Target, an MYM-type domain-containing protein from a Candidatus Woesearchaeota archaeon: MNDFVKMLDKLSEGEIEQFEKDLKEGYIMRYIERKKEFFKVKDKVCVTCGNNVKDDCFVLIFGEPAIRKKAHFCGTDCLQYFFNKKLRKKHAA

Starting design, a 71-residue minibinder: QELEEVPLDFLTDSIVRKGRRAFRRIFREMKKYEGYAILYHIVIQKNARYIFVFSKVNGKIRVRVFRIELN

Folding the sequences together gives this model.
Amino acid sequence: MNDFVKMLDKLSEGEIEQFEKDLKEGYIMRYIERKKEFFKVKDKVCVTCGNNVKDDCFVLIFGEPAIRKKAHFCGTDCLQYFFNKKLRKKHAA
Amino acid sequence: QELEEVPLDFLTDSIVRKGRRAFRRIFREMKKYEGYAILYHIVIQKNARYIFVFSKVNGKIRVRVFRIELN
């Protein structure tokens, strides 16, 4: 029996029912997806050069409120390139 | 997870040196960019993860530093 099942076994009937409701409403899955994105920093690739992102890295959150985007960079040179070549288009209009 | 905000003055020279170089480039690029942006710079030193958070507040770049102990 793994540790997660052991934790579930300790929940009361009411707590189990609330957990089931959270699963059916998708709250647990959304929470898991957010945590998976956080943990992917170690395995992410640099959007500029394509190399794997190491523990020392940069993460940019940008874009419009309805469609926030995330990009990883291995260094400030790649970050600067991204700002200048990918985001600068707003100034060319 | 326990994020602890750390004043910049409390950082060791090696951590400040890594962050200071990145500060200048990040400040320059974020000041030029007119859209929404938040940047995290993650630095691993000894047994801790330092997270530098760069954001715009009223047109100025704010930097906050957080520390998470690694085991």

The target's site comprised a strand from Cys57 to Phe62, a helix bearing Thr76, Leu79, Gln80 and Phe83, and neighboring loops. The binder paired its first strand with the target's strand and laid its helix against the target's helix. Every structure and outcome here is a computed prediction, and nothing was measured in an assay.

The first variant combined Arg25Leu in the binder's helix with Tyr40Trp in its first strand, and predicted affinity decreased. Leucine packed against the target's helix but gave up arginine's hydrogen bond to Thr76 and salt bridge with Asp77, a plausible cost. Trp40 merely repeated tyrosine's contacts with the target's Val59 and Ile61.

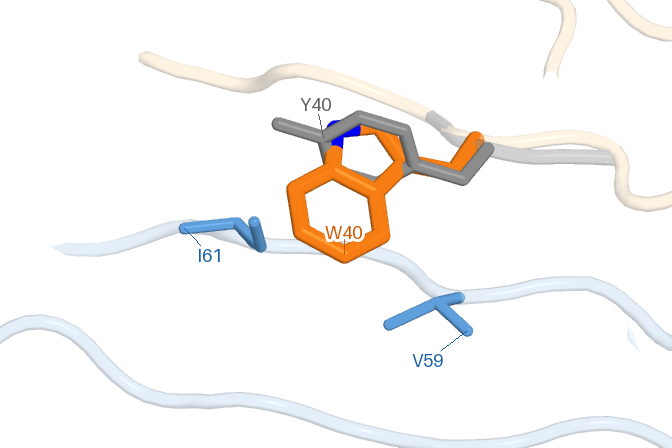
Tyr40Trp beside Val59 and Ile61, with the old side chain gray, the new one orange and target residues blue. Only one of the repeated predictions is pictured each time, with dashes for its possible hydrogen bonds; the text counts only contacts that most of the models share.

Lys32Glu in the helix and Ala37Ile in the strand were computed to be favorable, and this variant became the working design. Alanine had only grazed the target, whereas isoleucine packed against its hydrophobic Leu60 and Phe83. Glu32 made no steady contact, though it may have suited the positive charge of the target's Arg88, Lys89 and Lys90. Either change could have helped.

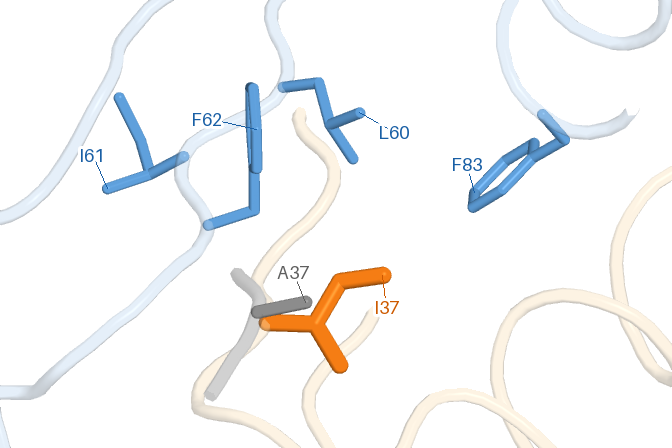
Ala37Ile with the target's Leu60, Ile61, Phe62 and Phe83.

With Tyr33Ser and Tyr36Phe in the loop after the helix, plus Leu39Phe and Tyr40Gln in the strand, the binder was far less likely to bind, by the model. No reliable complex emerged. Tyr33 had lain against the target's Phe62 and Leu87, Tyr36 had hydrogen-bonded to Arg68, and the strand pair had covered Phe58 through Ile61, so several supports were disturbed at once.

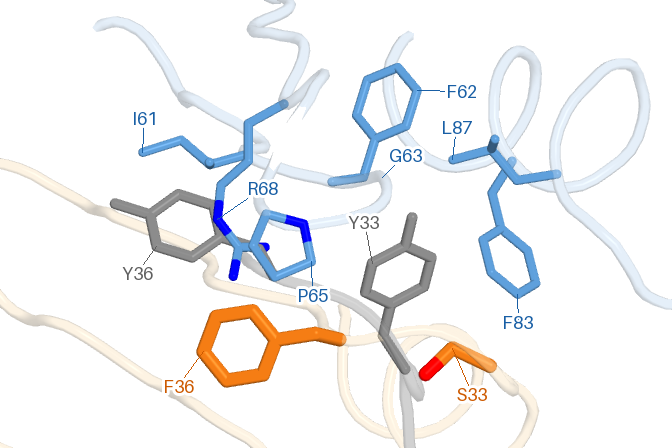
Tyr36Phe and Tyr33Ser near the target's Phe62, Gly63, Arg68 and Leu87.

Arg25His, Tyr36Gln and the strand change His41Val proved far inferior by the score. The model could not place this binder with confidence either. The original residues had hydrogen-bonded to the target's Thr76, Arg68 and Cys57 backbone, respectively, and a shorter, mostly neutral histidine would be a poor substitute in the Asp77 salt bridge.

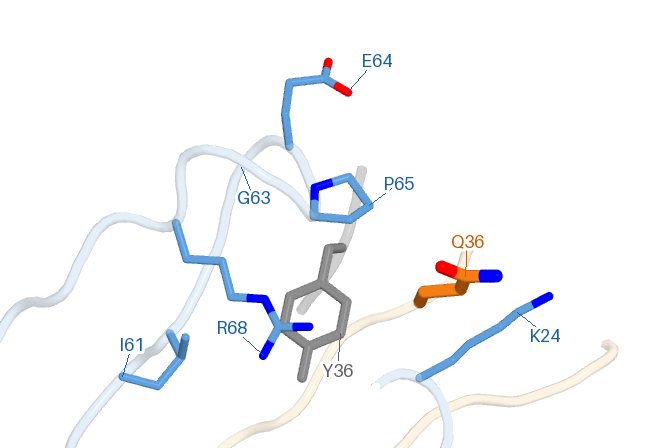
Tyr36Gln, laid onto the earlier pose, near the target's Ile61, Gly63, Pro65 and Arg68.

Next came Ile26Met in the helix, with Ile38Glu and Ile44Gln in the strand. Predicted affinity increased, and all three were carried forward. Isoleucine had reached only the target's Leu79, while the longer, flexible methionine also lay against Thr76, Gln80 and Phe83. Glu38 added a salt bridge with the target's Arg34, and Gln44 kept the existing contacts. Packing and charge may both have contributed.

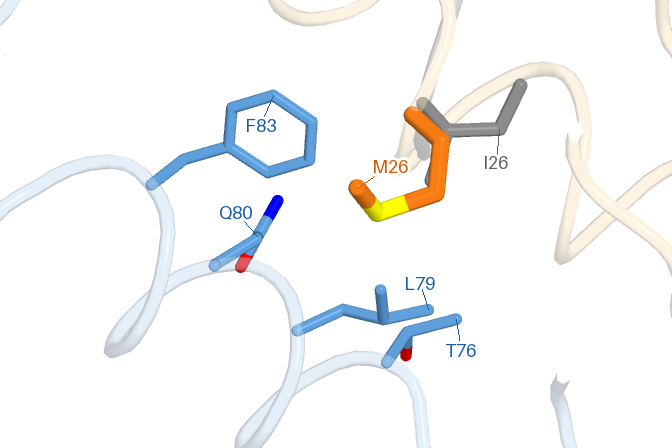
Ile26Met with the target's Thr76, Leu79, Gln80 and Phe83.

Met26Ser, together with Ile51Ala in the second strand, was computed to be unfavorable. Serine hydrogen-bonded to the target's Gln80 but no longer covered Thr76 or Leu79, and alanine lost isoleucine's contact with the target's Phe38. Less buried hydrophobic surface was a likely reason.

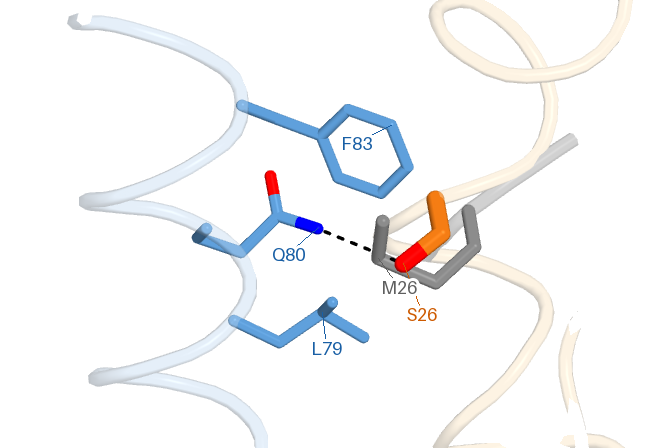
Met26Ser with the target's Leu79, Gln80 and Phe83.

A variant carrying Glu2Gly near the N-terminus, Tyr36Trp, Ile37Gly and Gln44His was superior by the score and became the working design. Tyr36 had faced the target's Ile61 and Arg68, but tryptophan settled against Leu60, Phe62, Phe83 and Leu87. It took over the patch vacated by Ile37, suggesting that glycine made room for the ring. Gly37 itself paired with the target's Ile61 backbone, His44 added a hydrogen bond to the Asp55 backbone, and Gly2 had no lasting contact. No change was tested alone.

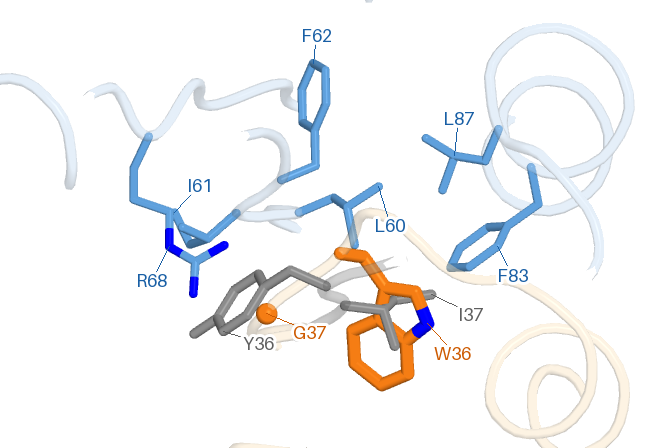
Tyr36Trp and Ile37Gly near the target's Leu60, Phe62, Phe83 and Leu87.

Predicted affinity decreased sharply with Glu32Lys and Glu38Asn. Lys32 lost a backbone hydrogen bond that Glu32 now made to the target's Lys90, and it put positive charge near that basic stretch, which may have been repulsive. The shorter Asn38 kept its backbone pairing with the target's Ile61 but stopped packing against it.

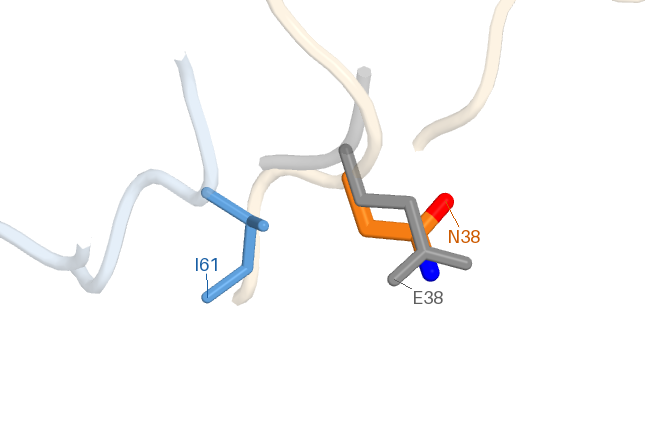
Glu38Asn beside the target's Ile61.

Glu29Leu in the helix, along with Glu32Asp, Glu38Gln and His44Phe, left the binder less likely to bind, by the model. The first three largely preserved their contacts, while Phe44 traded the hydrogen bond to the target's Asp55 backbone for packing against the target's Val41. These small differences did not clearly explain the result.

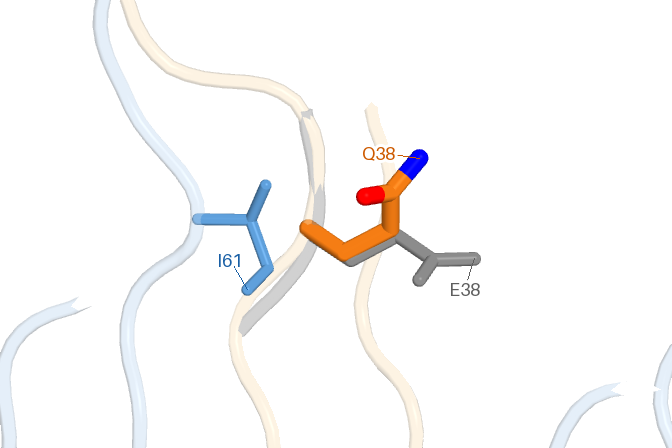
Glu38Gln beside the target's Ile61.

Gly35Tyr and Trp36Gly moved the loop's aromatic ring back one position and were computed to be strongly unfavorable. Tyr35 reached the target's Leu60, Phe62 and Phe83 but missed Leu87, and the binder's Glu32 and Glu34 lost backbone bonds to the target's Lys90 and Arg88. The ring's placement in the loop appeared to matter.

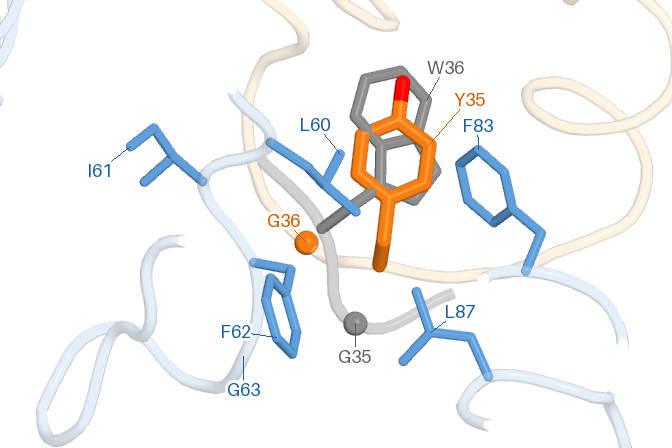
Trp36Gly and Gly35Tyr near the target's Leu60, Phe62, Phe83 and Leu87.

Glu29Asp and the strand change Ile42Val each removed one carbon, and the pair was far inferior by the score. Asp29 hydrogen-bonded to the target's Gln80 but lost glutamate's packing on Gln80 and Phe83. Val42 kept the contacts with the target's Cys57, so the shorter reach at 29 was the more visible suspect.

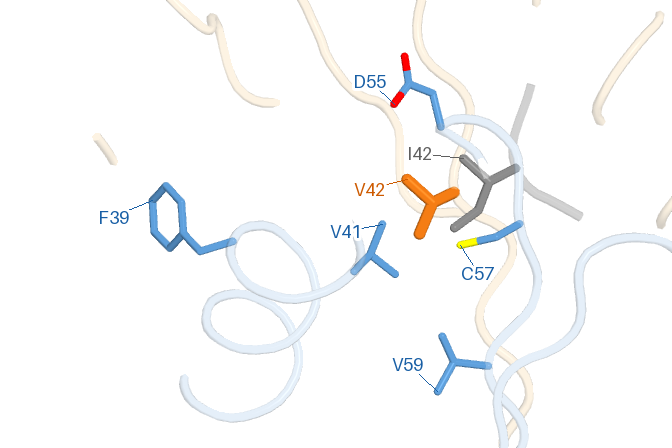
Ile42Val near the target's Val41, Asp55, Cys57 and Val59.

Met26Phe with His44Glu brought a large decrease in predicted affinity. The rigid ring lost methionine's contact with the target's Thr76. Glu44 gave up the hydrogen bonds to the target's Asp55 and Asp56 and set a negative charge beside Asp55, probably causing repulsion.

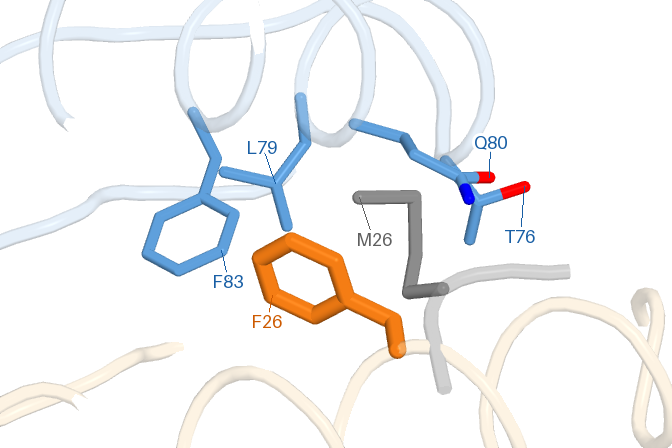
Met26Phe with the target's Thr76, Leu79, Gln80 and Phe83.

Tyr33Leu, Gly35Met, His44Asn and the strand change Gln45Arg made the binder much less likely to bind, by the model. Tyr33 had stretched across the target's Phe83, Asn84, Leu87, Arg88 and Lys89, whereas leucine held on to nothing. Met35 packed on the target's Phe62 but lost the backbone bond to Gly63. Asn44 matched histidine's contacts and Arg45 formed a salt bridge with the target's Asp56, apparently too little to offset the losses in the loop.

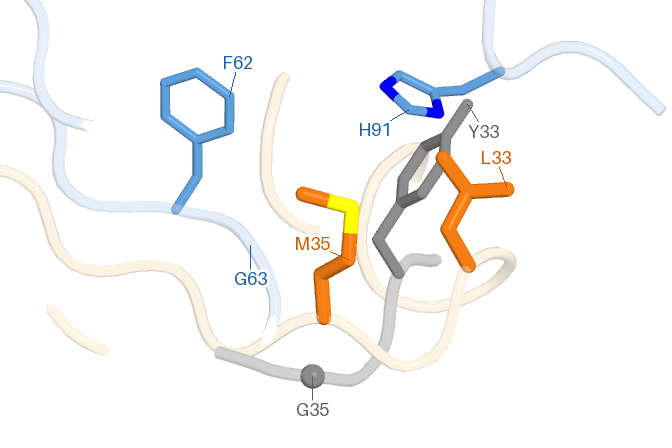
Tyr33Leu and Gly35Met with the target's Phe62, Gly63 and His91.

Thr12Ser, in an earlier loop, and Met26Thr were computed to be highly unfavorable. Position 12 had no steady contact before or after. The short threonine at 26 touched only the target's Leu79, making lost coverage of the helix the likelier cause.

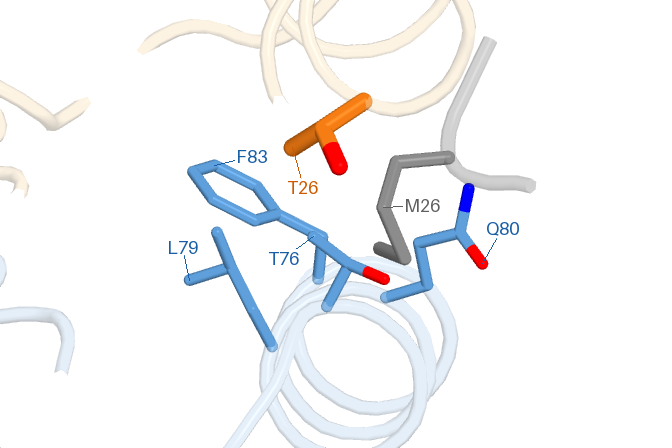
Met26Thr with the target's Thr76, Leu79, Gln80 and Phe83.

For Arg25Tyr and Glu38Leu, predicted affinity decreased steeply. The model found no dependable binding arrangement. Tyrosine could not supply the charge that had paired with the target's Asp77, and leucine removed an acid near the target's Arg34, so either might have been responsible.

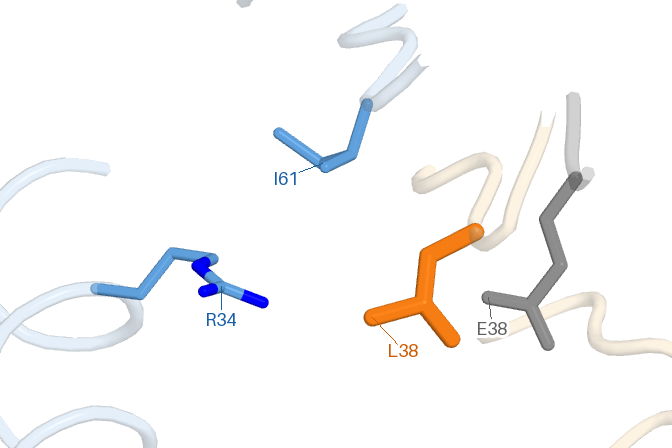
Glu38Leu with the target's Arg34 and Ile61.

Met26Ile and Gly37Ile restored two earlier residues and were inferior by the score. Ile26 fell short of the target's Thr76. Ile37 lost glycine's backbone bond to the target's Ile61 and packed on Leu60, Phe62 and Phe83. That patch had been filled by the binder's Trp36, so a side chain that suited the earlier design may now have competed for space.

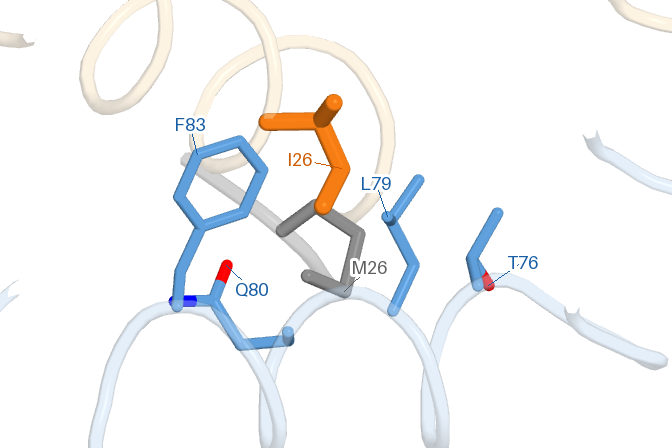
Met26Ile with the target's Thr76, Leu79, Gln80 and Phe83.

The best design overall was thus the variant that introduced Trp36. It was far superior to the start by the score, with a confidently predicted interface, and its net changes were Glu2Gly, Ile26Met, Lys32Glu, Tyr36Trp, Ala37Gly, Ile38Glu and Ile44His.

Final design: QGLEEVPLDFLTDSIVRKGRRAFRRMFREMKEYEGWGELYHIVHQKNARYIFVFSKVNGKIRVRVFRIELN

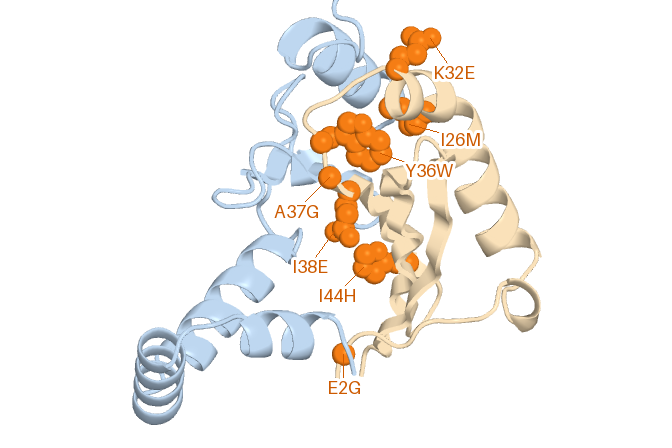
The whole final complex, with the target pale blue, the binder pale orange and side chains that differ from the start as orange spheres.

Since changes always came in groups, the preferences at single positions remain inferences. The predictions favored a binder strand, positions 37 to 42, paired along the target's Cys57 to Ile61, with Leu39 and Tyr40 covering hydrophobic side chains. In the binder's helix they favored arginine at 25 for the target's Asp77, flexible methionine at 26 spanning Thr76 to Phe83, and glutamate's reach at 29. The loop did best with tyrosine at 33 and with tryptophan at 36, flanked by glycines, on the target's Leu60, Phe62, Phe83 and Leu87. Glutamates at 32 and 38 and a hydrogen-bond donor at 44 completed the interface. The predictions argued against losing the charge at 25, short or rigid residues at 26, bulk beside Trp36, lysine at 32, and an acid facing the target's Asp55.